User: My starting design is a nanobody against the ribonuclease P protein component of a Marinimicrobia bacterium.

Target: MKYSLSSADFKYVYSNSKSLLIQEIRYYYLKDQNPQLGFIVSRKYGNSVERNLFKRRCRHKFYELIKNGFPYSIIIKPKAQNIDWNIIKSSLESLNAEIT

Nanobody: EVQLVESGGGLVQPGGSLRLSCTTSTSISSINLMGWYRQAPGKQRELVASILKNGYLFYADSMKGRFTISRDNARNTVFLEMNNLTTEDTAVYYCNASILTSSRVLKRYWGQGTQVTVSS

Computed backbone of the complex, before any changes:
């Protein structure tokens, strides 16, 4: 994945980021010249199909934000099960509005 | 601006070993994260190994104890020891450094890469 945090980058971003809780999703964010995306999605969220769908939807919206100049690496941690596409879209837009 | 220069690549037979070096233009003790990535033809760049400023190490699962990352702060150099090489290790190997600026912006620096070719 071109915009995925490596294991080492993940640990560094997580340790140096601020966080916000928006619509049952916790976002960790750190300003980055080359923004990248990571996840904390446990088996409590759902099965592997459900977890992968969540990640894919988050990546799709994140790529849109990056193309429009969003300057943060983020780590996404859902705090509820089965978060739908509309919540993913609205929470990432809210994050963008709040921290930029 | 941080400059990274890789060396130590080359042609080696399967089962062989190589040691890659990456020398930095700044004090290595001031760099937050350094590591090695590789990119084989037609594939995406992937993490091989990295070392944090505090000495904590990461290795990609596919390396299975064959590769060792280390550093020499006095020489501003990070090393990758590669053992039991196979043709699937053929790639361009890149040194990477990450620095969090005083204005809290993460910046990444890349070397130009060094070719490793494993062939019989």
């Amino acid at each position: 994945m071109k915009y995925s945090l490596s294991s080492a980058d993940f640990k560094y971003v997580y340790s140096n980021s601020k966080s916000l809780l928006i619509q049952e999703i916790r976002y960790y964010y750190l300003k980055d010249q080359n923004p990248q995306l990571g996840f904390i999605v446990s088996r409590k969220y759902g099965n592997s199909v459900e977890r992968n769908l969540f990640k894919r939807r988050c990546r799709h919206k994140f790529y849109e934000l990056i193309k429009n100049g969003f300057p943060y690496s983020i780590i996404i941690k859902p705090k509820a099960q089965n978060i739908d596409w509309n919540i993913i879209k609205s929470s990432l837009e809210s994050l963008n509005a709040e921290i930029t | 601006e941080v400059q990274l220069v890789e060396s130590g690549g080359g042609l080696v037979q399967p089962g062989g070993s190589l040691r890659l070096s990456c020398t930095t233009s700044t004090s290595i003790s001031s760099i937050n994260l350094m590591g090695w990535y590789r990119q084989a033809p037609g594939k995406q760049r992937e993490l091989v190994a990295s070392i944090l400023k505090n000495g904590y190490l990461f290795y990609a699962d596919s390396m299975k104890g064959r590769f060792t990352i280390s550093r020499d702060n006095a020489r501003n150099t990070v090393f990758l020891e590669m053992n039991n090489l196979t043709t699937e290790d053929t790639a361009v190997y890149y040194c990477n450094a990450s620095i969090l600026t005083s204005s809290r912006v993460l910046k990444r620096y890349w070397g130009q890469g060094t070719q490793v070719t494993v062939s019989s």

How does it sit?

Expert: Its CDR3 lies along target residues Leu30 to Gln33, with binder Leu106 making backbone hydrogen bonds and binder Arg108 pairing with acidic side chains. CDR1, CDR2 and framework Tyr37 cover the target's mostly helical stretch from Ser6 to Tyr12. Numbering is sequential along each chain, with no antibody scheme. All structures and effects discussed here are a structural model's predictions, plausible but untested by experiment.

User: The first step is Leu106→Tyr in CDR3. The leucine rests against target Tyr12, Leu30 and Asp32, and its backbone bonds to those of Lys31 and Gln33. What happens?

Expert: The mutation is predicted to improve binding, so this design becomes the reference, the one to build on and compare against. Tyrosine keeps those contacts and adds packing and a hydrogen bond with target Asp9, though binder Val105 loses touch with target Asp32. The ring probably preserves leucine's packing while carrying a hydroxyl out to the carboxylate.

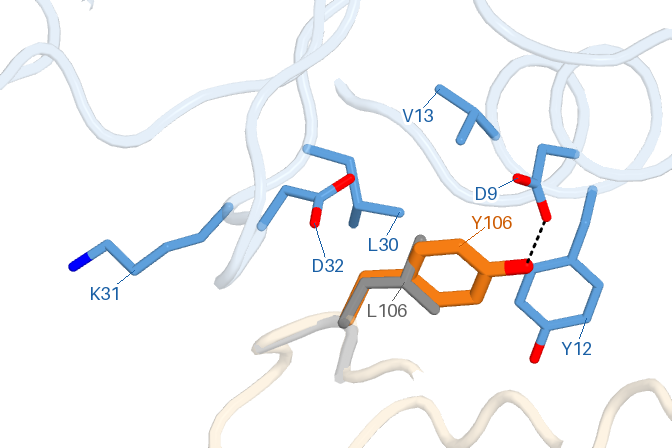
Leu106→Tyr, with the old side chain gray, the new one orange and target residues, including Asp9, Tyr12 and Leu30, blue. In every panel, a dashed line is a polar contact in that particular model; only those that persist from model to model count as bonds in the text.

User: Binder Arg108 forms salt bridges with target Asp9 and Asp32, and hydrogen bonds with Gln36 and the Asn34 backbone. What about Arg108→Gln?

Expert: It ranks lower than the reference. The nanobody docks differently, with the glutamine only grazing target Gln23. Losing the positive charge likely removes an anchor for the original arrangement.

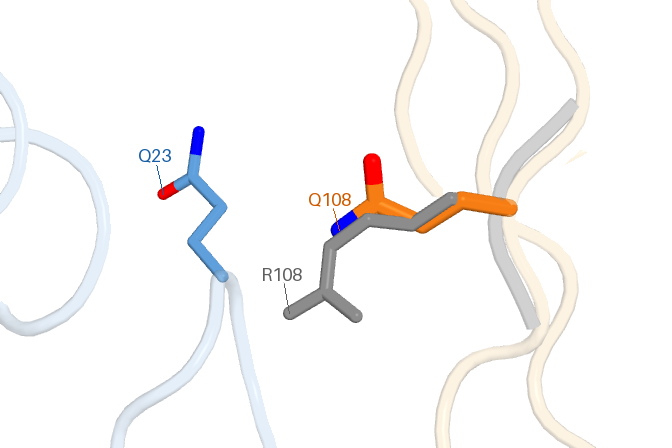
Arg108→Gln near target Gln23, with the old binder overlaid on the new pose.

User: And Arg108→Lys, which keeps a positive charge for those aspartates?

Expert: That ranks far lower, and no reliable placement of the binder emerges. Charge alone seems insufficient: lysine lacks arginine's reach and its flat guanidinium group, which can donate hydrogen bonds in several directions.

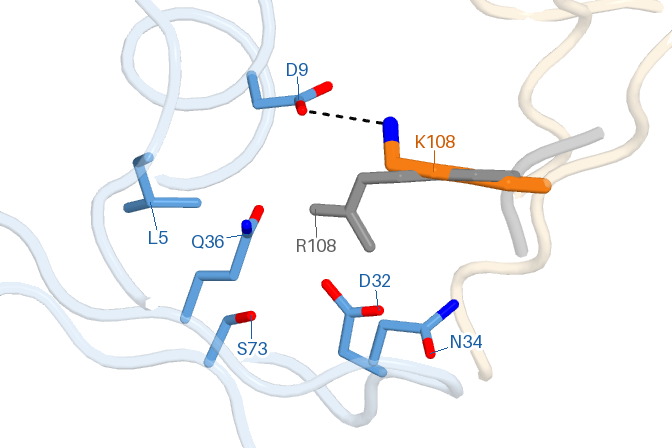
Arg108→Lys with target Asp9, Asp32, Asn34 and Gln36.

User: Leu100 in CDR3 contacts target Tyr12, Asn16 and Leu30. How does Leu100→Tyr fare?

Expert: It is predicted to impair binding severely. The docking becomes uncertain, so there are no new contacts to interpret, but a rigid ring may not fit between the target's helix and strand.

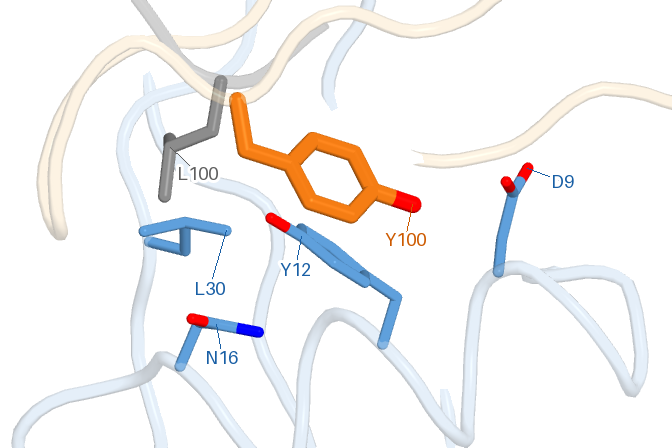
Leu100→Tyr overlaid on the earlier pose, with target Tyr12, Asn16 and Leu30.

User: Val105, also in CDR3, lies against target Lys31. What does Val105→Glu do?

Expert: The design ranks far lower and has no dependable pose. A nearby lysine does not guarantee a salt bridge. Valine favors an extended backbone, so replacing it may unsettle the backbone pairing next door.

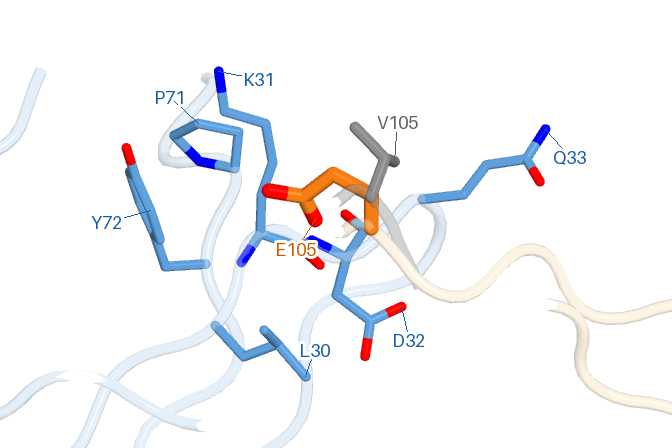
Val105→Glu overlaid on the earlier pose, with target Lys31, Asp32 and Gln33.

User: What about Leu100→Phe, at the binder position touching target Tyr12, Asn16 and Leu30?

Expert: This ranks far below the reference, with the complex poorly defined. Since both aromatic replacements fare badly, the ring's size or shape is a likelier cause than tyrosine's hydroxyl.

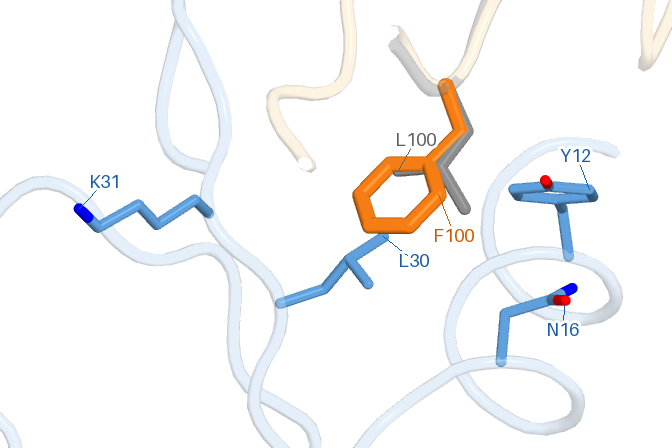
Leu100→Phe beside target Tyr12, Asn16 and Leu30.

User: In the reference, Phe58 of CDR2 leans on target Ser7. How does Phe58→Val compare?

Expert: It is predicted to improve binding greatly and joins Tyr106 in the new reference. Valine touches target Ser7 and Ala8. In the framework, Tyr37 gains packing against target Ser6 and Leu47 against Ala8, while binder Leu100 loses target Asn16. The smaller side chain may let the start of the helix settle closer to the nanobody.

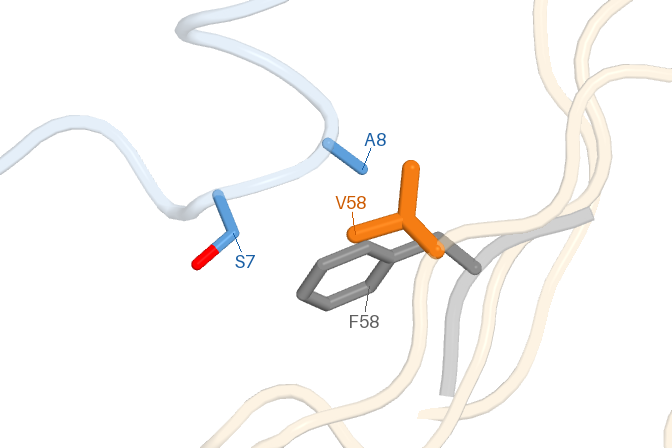
Phe58→Val with target Ser7 and Ala8.

User: Ser50 in CDR2 only brushes target Ala8. What follows from Ser50→Glu?

Expert: A far lower ranking, with no trustworthy binding geometry. Glutamate would plausibly crowd the helix and bury a charge that alanine cannot balance.

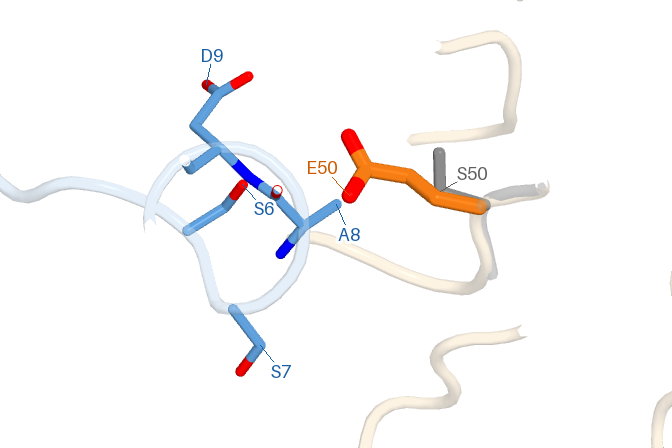
Ser50→Glu overlaid on the earlier pose, with target Ser6 through Asp9.

User: Nearby, binder Leu52 makes marginal contact with target Lys11. And Leu52→Ile?

Expert: The mutation is predicted to impair binding strongly, even though isoleucine does pack against Lys11. The contacts do not explain the drop.

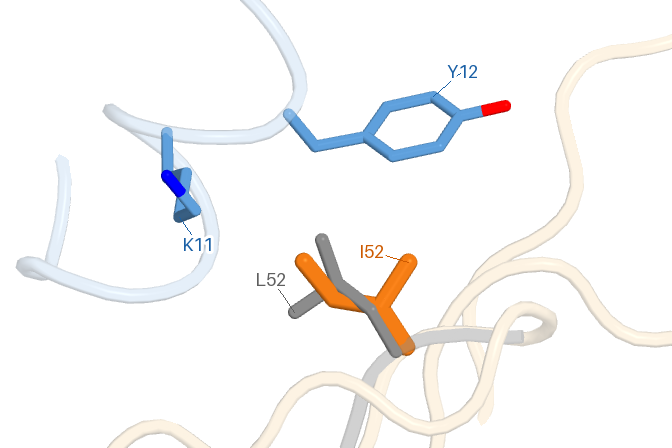
Leu52→Ile next to target Lys11 and Tyr12.

User: Tyr56 in CDR2 rests on target Lys11. What is the effect of Tyr56→Glu?

Expert: This step ranks higher, and the reference now carries Glu56, Val58 and Tyr106. Glutamate still lies against Lys11 and adds a salt bridge to it, while binder Leu52 gains packing on the same lysine. Complementing that positive charge is the likely benefit.

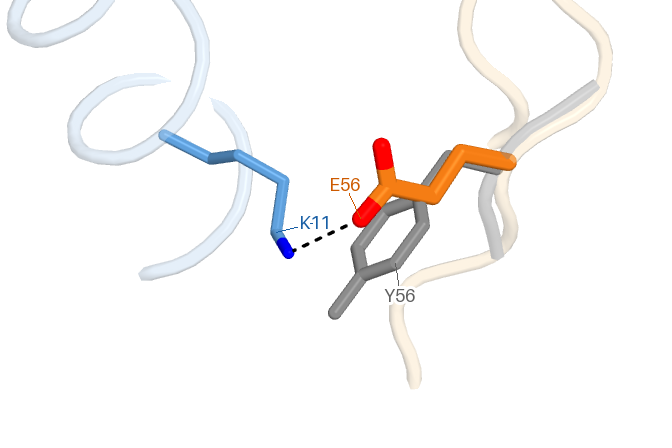
Tyr56→Glu with target Lys11.

User: With binder Leu52 now against target Lys11, how does Leu52→Trp do?

Expert: It ranks far lower, and the binder's position is unresolved. The indole may be too bulky. Taken with the isoleucine result, this suggests the site is sensitive to shape as well as size.

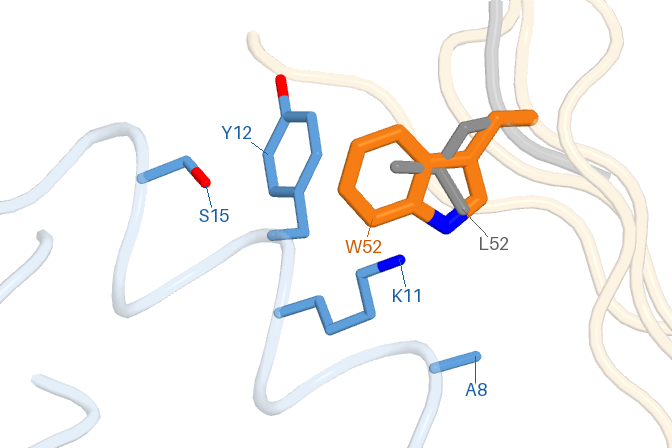
Leu52→Trp among target Ala8, Lys11, Tyr12 and Ser15.

User: What about Ser50→Asn, replacing the binder serine that skims target Ala8?

Expert: That is predicted to impair binding sharply. Asparagine packs against Ala8, and binder Leu33 and Leu100 pick up target Asp9 and Asn16, respectively. However, binder Leu47 loses target Ala8, and binder Leu52 loses target Lys11. A larger residue here may displace the helix, which would also fit the glutamate result.

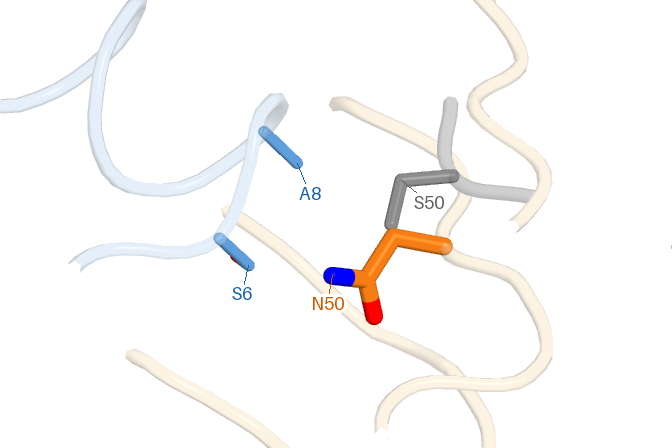
Ser50→Asn with target Ser6 and Ala8.

User: Ser98 in CDR3 scarcely reaches target Asp9. How does Ser98→Ile rank?

Expert: Far lower, without a credible docking. A branched, nonpolar group might crowd Asp9, the partner of binder Tyr106 and Arg108.

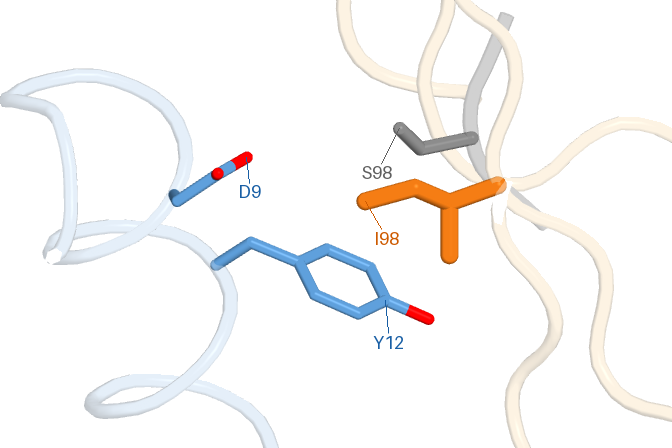
Ser98→Ile near target Asp9 and Tyr12.

User: Leu33 in CDR1 currently sits against target Ala8 and Tyr12. What does Leu33→Arg give?

Expert: It is predicted to impair binding substantially, leaving the pose in doubt. Although target Asp9 is close, a long, charged side chain probably suits this nonpolar patch poorly.

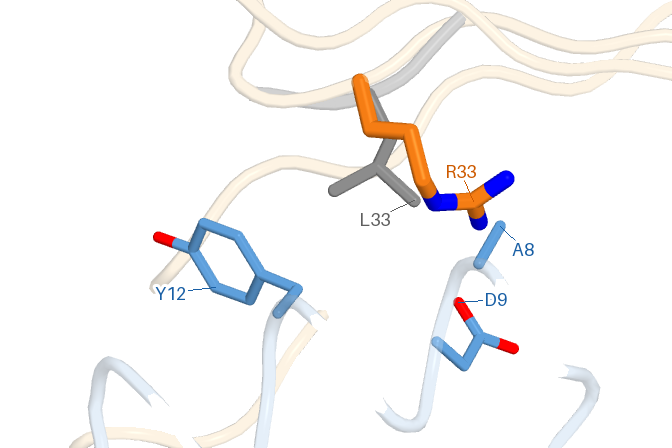
Leu33→Arg overlaid on the earlier pose, with target Ala8, Asp9 and Tyr12.

User: And Val105→Ile, where the binder's valine touches target Lys31?

Expert: The ranking is essentially unchanged, so the reference keeps valine. Isoleucine holds the Lys31 contact and also reaches target Gln33. Unlike glutamate, it shares valine's nonpolar, β-branched character, which may be what matters here.

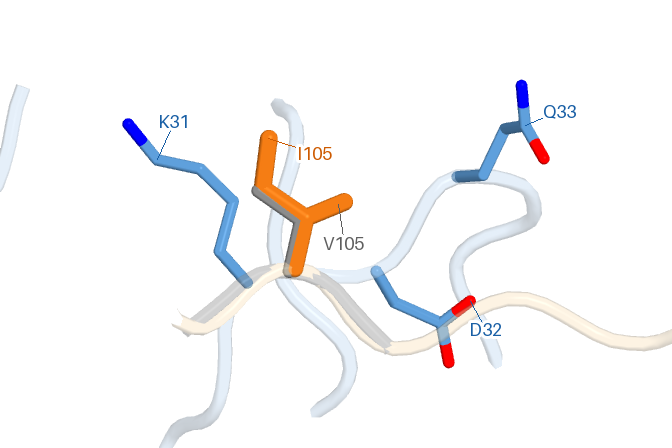
Val105→Ile alongside target Lys31, Asp32 and Gln33.

User: What happens with Arg108→Tyr, given that arginine's links to target Asp9, Asp32, Asn34 and Gln36?

Expert: The variant ranks far lower and cannot be placed with confidence. As with glutamine and lysine, the likely problem is that tyrosine cannot match arginine's combination of charge and hydrogen-bond geometry.

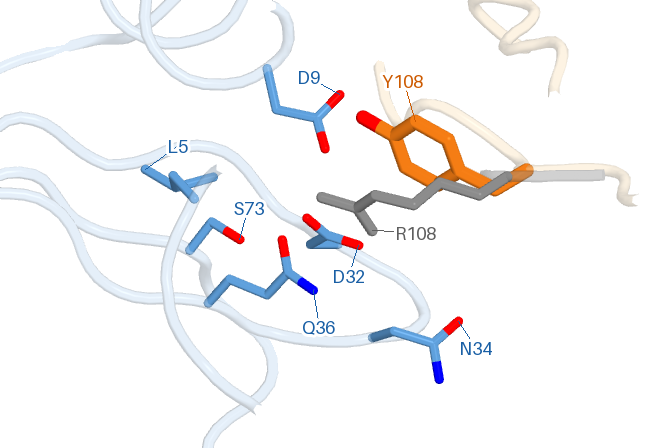
Arg108→Tyr overlaid on the earlier pose, with target Asp9, Asp32, Asn34 and Gln36.

User: Which design comes out best overall?

Expert: The one with Tyr56→Glu + Phe58→Val + Leu106→Tyr. It ranks far higher than the start, and its interface is predicted with confidence.

Final sequence: EVQLVESGGGLVQPGGSLRLSCTTSTSISSINLMGWYRQAPGKQRELVASILKNGELVYADSMKGRFTISRDNARNTVFLEMNNLTTEDTAVYYCNASILTSSRVYKRYWGQGTQVTVSS

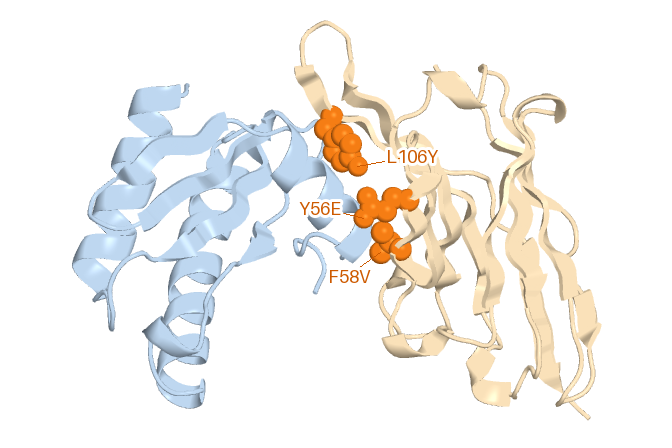
The final complex, with the target pale blue, the binder pale orange and the Glu56, Val58 and Tyr106 side chains as orange spheres.

User: So what does this target want from a binder?

Expert: In CDR3, the predictions favor arginine at 108 to bridge target Asp9 and Asp32, and tyrosine at 106 to bond with Asp9 while its backbone pairs with target Lys31 and Gln33. They favor valine or isoleucine at 105, and leucine at 100 against target Tyr12 and Leu30.

Along the target helix, they favor compact nonpolar side chains: binder Leu33 on Ala8 and Tyr12, binder Leu52 on Lys11, and binder Val58 on Ser7, Ala8 and, in the final complex, Lys11. Glutamate at binder position 56 complements that lysine. Binder Asn32, Tyr37, Gln44 and Arg104 also make modelled hydrogen bonds, though no step tests their importance.

The predictions argue against replacing binder Arg108, putting aromatic rings at 100, reshaping Leu52, or introducing arginine at 33 or glutamate at 105. They also favor keeping the small serines at 50 and 98, where light contact need not mean spare room: every larger residue tried there ranks far lower.